Q: A glutamate flanked by a tyrosine stands out on an acidic helix of this target, an HPt domain-containing protein from Pasteurellaceae, possibly one domain of it.

The target sequence is: MEYNMNKYEALGRYVEAKEELEKLQRTREIFAVKMSEQVHSLQGKGAKNLQRIASEMAETLEKFNECNEKCADLVEQVNEYAEICGRLKVS

The starting nanobody is: QLQLVESGGGLVQAGGSMRLSCAASGTRLNLILGWHRQAPGKQRELVAKIRVVKIDFDDSVKGRFTISRDNTKNTVYLQMNSLKVEDTAVYYCAASRLSGREFAYWGQGTQVTVSS

Predicted structure:
């Protein structure tokens, strides 16, 4: 296995990737909170409102999933840099 | 909707060089990109892959092939030097997400023929 980056460049990239990951994690949490609100709003509703709320939940879930996949990819990116520059890995 | 399109294959004399290109569209910048090849009657095998910083080569091509990527064009390149008849195969571009376990996206392949 070869690396195409020295440890000092990797440190700079690690910091940048970790900051982006933290931003995406905050965005993911926003979607998680929204879904919690949507689940609560299902109580006491008629069929038309339930259909609408369920549709909105599906959209929110899709956005959460897309964000979470980006987080998973960034975790791998951060950890590759961490391996070279000797910083803590993330999860 | 990730699509991979290979180009650059053809006929070359043994000892020669050839550069393969693979353009990715519909894309994310955080991909594992790789080249595989399949010779007639053989199983498809990994030739080279590139992650964020890690590069892996099959032992049979180390020192002769290089892999690089241009994220501004979403393109991965395989530079093949000191080609041997044994390198004759269909070469496939492949991609996976960084968090993925397998190459999930494949190109149509490009023929590389090395004549003696």
């Amino acid at each position: 296995m070869e690396y195409n980056m020295n440890k000092y460049e990797a440190l700079g990239r690690y910091v940048e990737a970790k900051e982006e990951l933290e931003k995406l994690q905050r965005t993911r949490e926003i979607f998680a909170v929204k879904m919690s609100e949507q689940v609560h709003s299902l109580q006491g509703k008629g069929a038309k409102n339930l259909q609408r709320i369920a549709s909105e939940m599906a959209e929110t879930l899709e956005k959460f999933n897309e964000c979470n996949e980006k987080c998973a990819d960034l975790v791998e990116q951060v950890n590759e840099y961490a391996e070279i520059c000797g910083r803590l890995k993330v999860s | 909707q990730l699509q991979l399109v290979e180009s650059g294959g053809g006929l070359v004399q043994a000892g020669g060089s050839m550069r393969l290109s693979c353009a990715a569209s519909g894309t994310r910048l955080n991909l594992i990109l790789g080249w595989h090849r399949q010779a007639p009657g053989k199983q498809r095998e990994l030739v080279a892959k590139i992650r964020v910083v890690k590069i892996d080569f099959d032992d049979s091509v180390k020192g002769r092939f290089t892999i690089s990527r241009d994220n501004t064009k979403n393109t991965v390149y395989l530079q093949m030097n000191s080609l041997k008849v044994e390198d004759t195969a269909v070469y496939y571009c492949a991609a996976s997400r960084l968090s993925g376990r397998e190459f999930a996206y494949w190109g149509q392949g490009t023929q590389v023929t090395v004549s003696s």

How do they meet?

A: That glutamate is E80, numbering sequentially along each chain rather than by an antibody scheme. The binder's CDR2 loop lies against it and the target's N-terminus, while CDR3 meets the helix around D73. Every structure and binding outcome here comes from computation, not experiment.

Q: Binder V52, in CDR2, rests against target Q77, E80 and Y81. What does V52I do?

A: Predicted affinity decreases, so V52 stays. The variant has no reliable pose; perhaps the extra carbon lacks room.

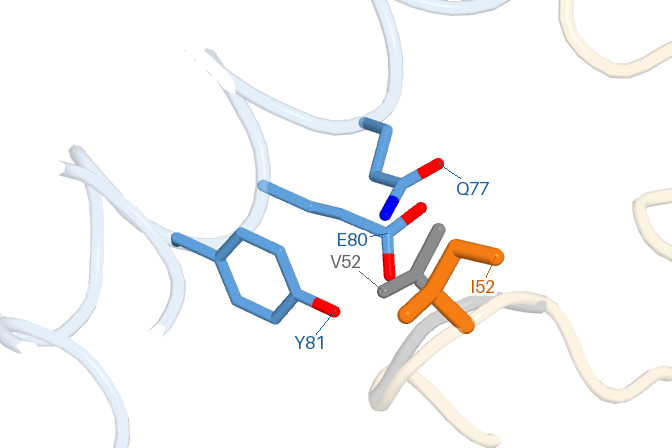
V52I near target Q77, E80 and Y81, with the old side chain gray, the new one orange and target residues blue. Only one of the repeated predictions is pictured each time, with dashes for its possible hydrogen bonds; only those that persist from model to model count as bonds in the text.

Q: Binder K54 touches target M1, Y3 and E80, makes a backbone hydrogen bond to E80 and forms a salt bridge with E83. What about K54Y?

A: Computed binding is about level, and the running best stands. Tyrosine touches the same three residues and hydrogen-bonds to E83. New contacts with target E2 and N4 may offset the loss of binder R51's salt bridge to E76.

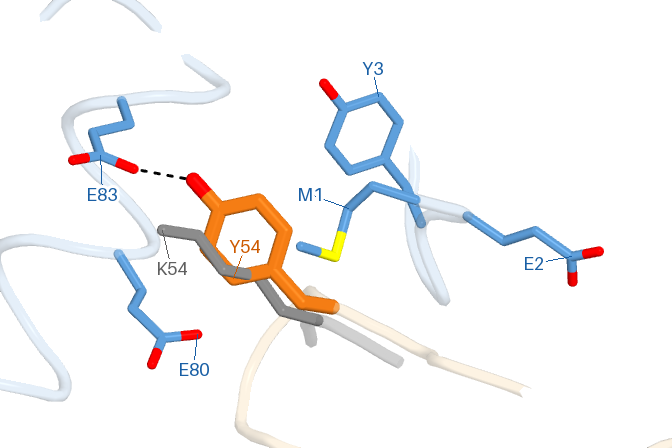
K54Y with target M1, E2, Y3, E80 and E83.

Q: And K54F, replacing that same lysine?

A: The modelled interface improves, making this the running best. Phenylalanine keeps the backbone bond and lies against target M1, Y3, E80, E83 and I84. Broad nonpolar contact seems worth more here than the salt bridge.

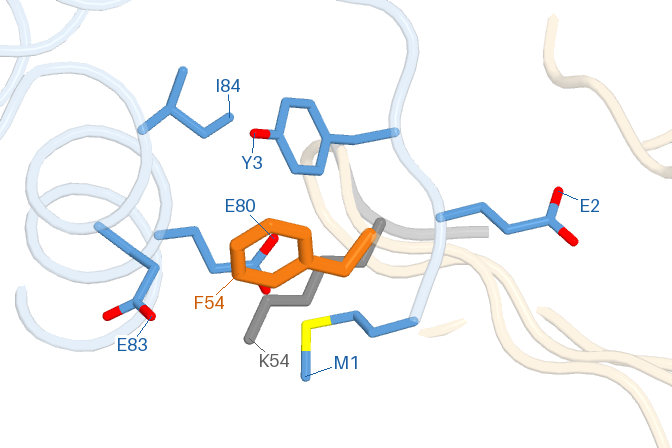
K54F among target M1, E2, Y3, E80, E83 and I84.

Q: What if F54R trades that ring for a positive charge?

A: That brings a predicted loss, so F54 remains. Arginine pairs with target E83 but retains packing only against M1, which suggests that charge cannot replace the ring's coverage.

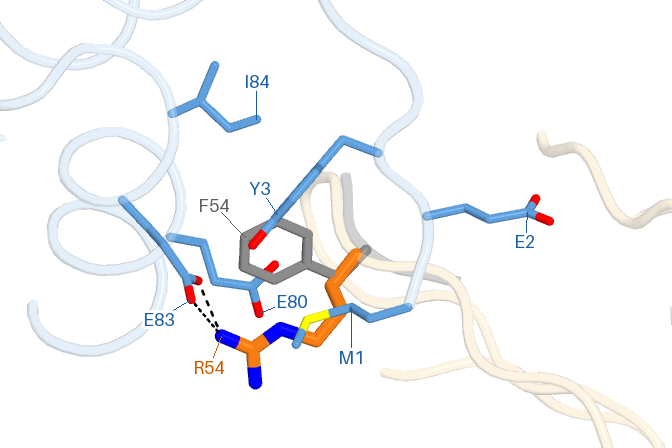
F54R among target M1, E2, Y3, E80, E83 and I84.

Q: Binder R51, also in CDR2, forms salt bridges with target E76 and E80. How does R51N fare?

A: Computed binding goes down sharply, and R51 is kept. No dependable pose emerges, but a short, neutral asparagine cannot form either salt bridge, a likely cause.

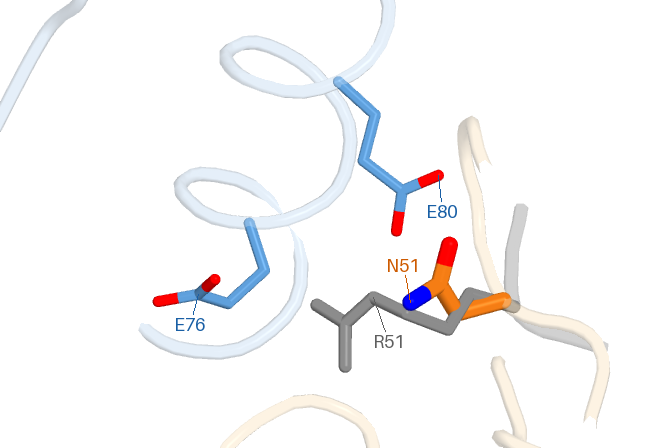
R51N laid onto the earlier design's pose, beside target E76 and E80.

Q: And R51K, facing the same glutamates?

A: Predicted affinity increases, and K51 joins F54 in the running best. Lysine touches both glutamates but bridges only to E76, while binder V53 loses contact with target Y81 and I84. Keeping the charge probably helps, though these contacts do not explain why lysine beats arginine.

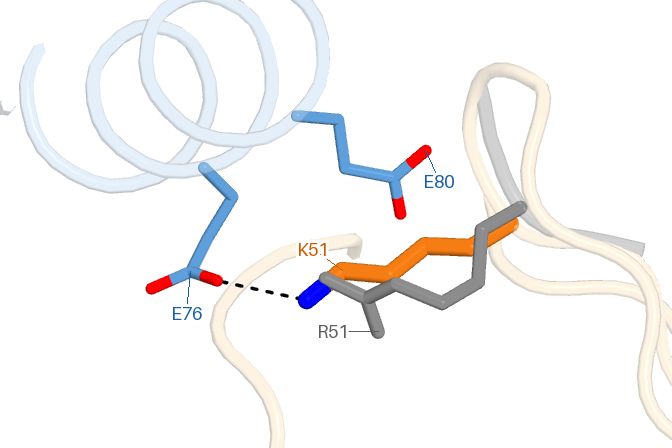
R51K beside target E76 and E80.

Q: Binder V53 now sits against target Y3 and M5, with a backbone hydrogen bond to E80. What comes of V53T?

A: A large predicted loss rules it out, and its placement is uncertain. Threonine is close to valine in shape, so its hydroxyl may be unwelcome among these nonpolar neighbours.

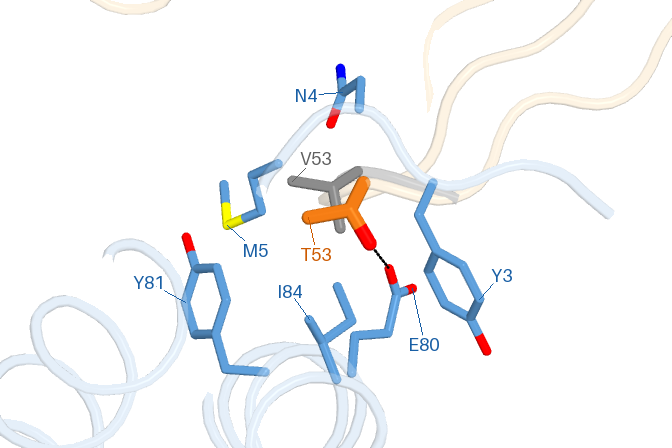
V53T with target Y3, N4, M5, E80, Y81 and I84.

Q: Binder V52 still touches target Q77, E80 and Y81. What happens with V52H?

A: The modelled interface deteriorates badly, so valine stays. Histidine hydrogen-bonds to Y81, but binder V53 loses target M5 and binder R97 loses its bond to the E69 backbone. As with isoleucine, extra bulk may disturb the fit.

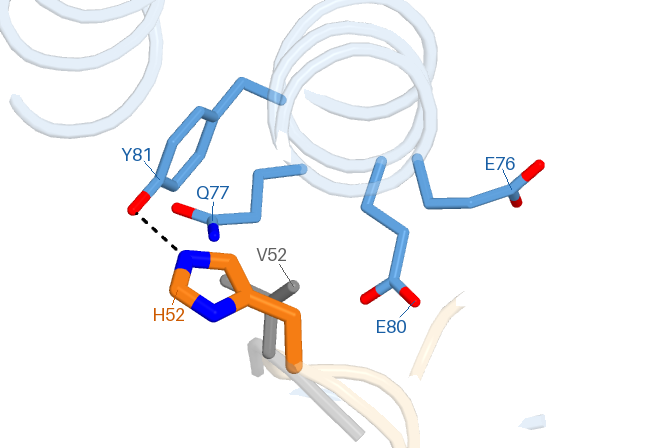
V52H near target E76, Q77, E80 and Y81.

Q: In CDR3, binder L98 leans on target D73 and E76. What does L98K give?

A: Computed binding goes down, and the mutation is dropped. Lysine only grazes E76, and although binder N30 gains contact with D73, R97 loses its salt bridge there. Acidic neighbours apparently do not guarantee a place for a positive charge.

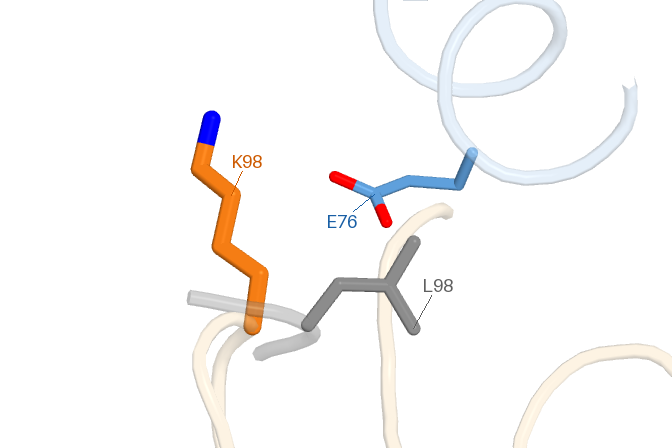
L98K near target E76, with the old binder laid onto the new pose.

Q: What about V53Y, changing the binder valine beside target Y3 and M5?

A: Predicted affinity decreases steeply, leaving V53 in place. The variant cannot be positioned with confidence; the ring is plausibly too big for this spot.

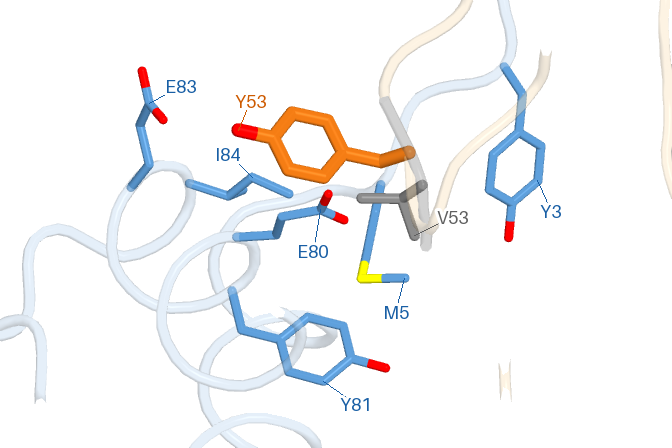
V53Y with target Y3, M5, E80, Y81, E83 and I84.

Q: Binder F54 spans target M1, Y3, E80, E83 and I84. How does F54L compare?

A: It is a heavy predicted loss, with no trustworthy pose, and F54 is retained. Being nonpolar seems insufficient without the ring's size and flat face.

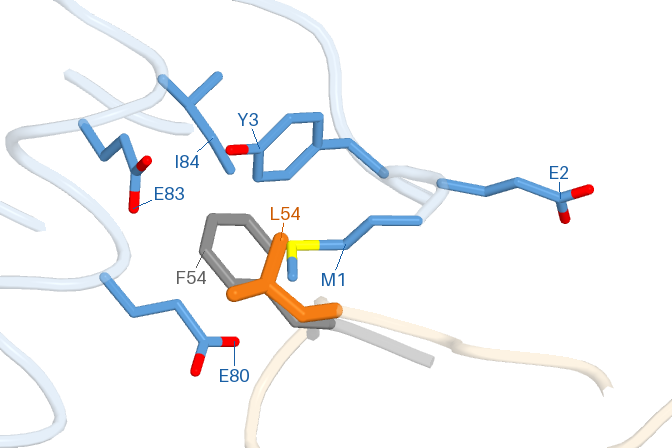
F54L among target M1, E2, Y3, E80, E83 and I84.

Q: Binder I32, in CDR1, has no consistent contact with the target. What does I32A do?

A: It yields a predicted gain, and A32 enters the running best. Alanine makes no lasting contact either, so the contacts offer no explanation. An indirect effect on loop shape is possible.

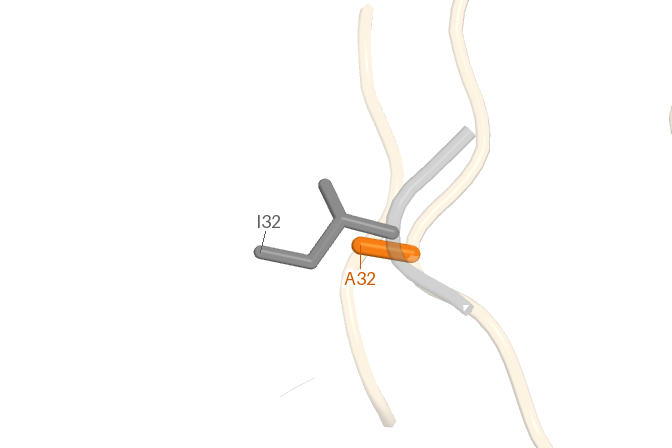
I32A, with no target residue close enough to draw.

Q: And L98A, shortening the binder leucine against target D73 and E76?

A: Computed binding goes down a long way, so L98 stays. Alanine reaches only D73, and binder R97 loses its salt bridge to target E69. Together with L98K, this suggests that leucine both covers the helix and steadies its neighbour.

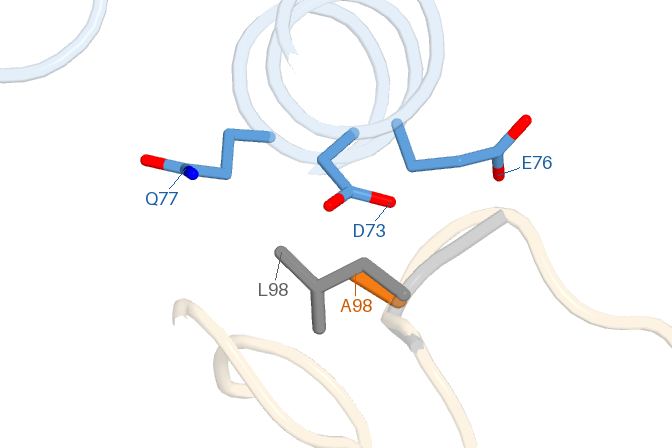
L98A near target D73, E76 and Q77.

Q: With K51 and A32 present, binder F54 still spans the target's N-terminus and helix. How does F54R fare in this setting?

A: The modelled interface deteriorates severely, and the running best is unchanged. Arginine touches target M1 and Y3 and keeps the backbone bond, but loses E83 and I84. A new salt bridge from binder K51 to E80 seemingly cannot compensate.

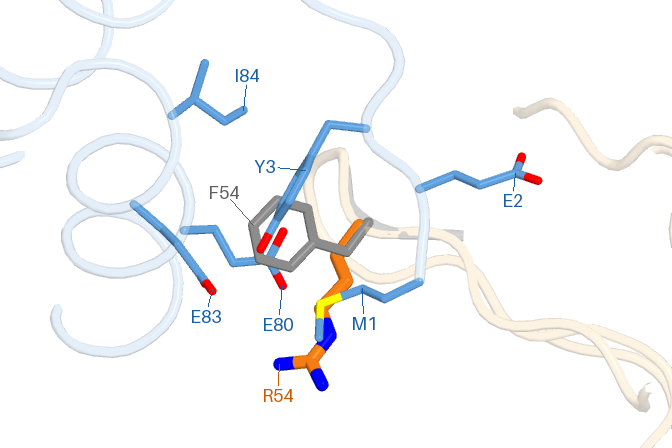
F54R with target M1, E2, Y3, E80, E83 and I84.

Q: Binder K51 touches target E80 and pairs with E76. What follows from K51N?

A: Predicted affinity decreases greatly, so lysine remains. As with R51N, no clear pose results, again pointing to a need for length and positive charge.

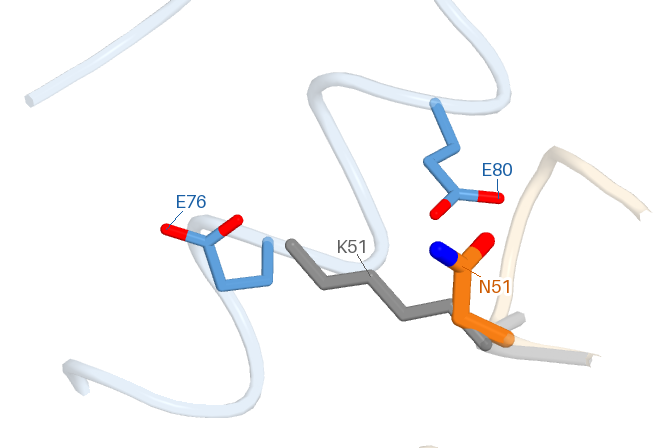
K51N laid onto the earlier design's pose, beside target E76 and E80.

Q: Binder R97, in CDR3, forms salt bridges with target E69 and D73 and hydrogen-bonds to the E69 backbone. What about R97Q?

A: The result is a predicted loss, and R97 is kept. Glutamine makes just a hydrogen bond to E69, and binder S99 loses its hold on D73. Arginine's charge pairing probably anchors this stretch of the loop.

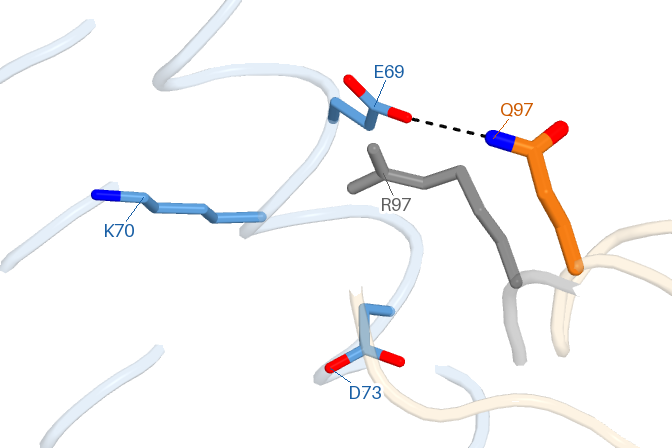
R97Q near target E69, K70 and D73.

Q: Which design is best overall?

A: The one carrying I32A, R51K and K54F, whose interface is confidently modelled and whose predicted affinity is far above that of the start.

Its sequence is: QLQLVESGGGLVQAGGSMRLSCAASGTRLNLALGWHRQAPGKQRELVAKIKVVFIDFDDSVKGRFTISRDNTKNTVYLQMNSLKVEDTAVYYCAASRLSGREFAYWGQGTQVTVSS

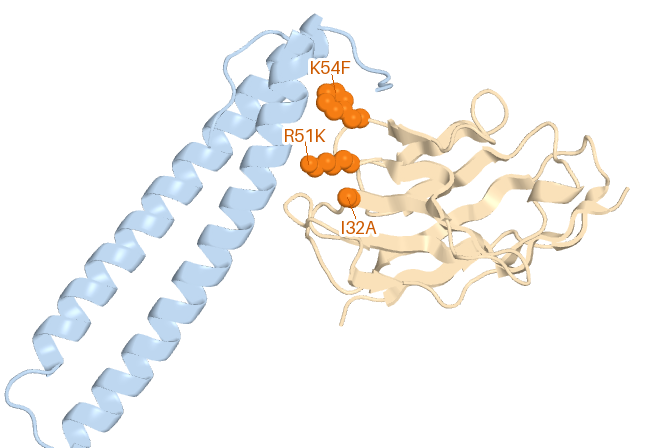
The whole final complex, with the target pale blue, the binder pale orange and side chains that differ from the start as orange spheres.

Q: What does this target want from a binder?

A: The predictions favor well-placed positive charges combined with closely fitted nonpolar side chains. In CDR2, that means lysine at 51 facing target E76, compact valines at 52 and 53, and phenylalanine at 54 linking the target's N-terminus to the helix around E80 and I84. In CDR3, they favor arginine at 97 for target E69 and D73, with leucine at 98 beside it. Away from the interface, alanine is preferred to isoleucine at binder position 32.

They weigh against removing the binder's charge at 51 or 97, enlarging either valine, making 53 polar or shortening 98. Extra charge is no shortcut on this acidic surface: arginine at 54 and lysine at 98 both give up packing and lower predicted affinity.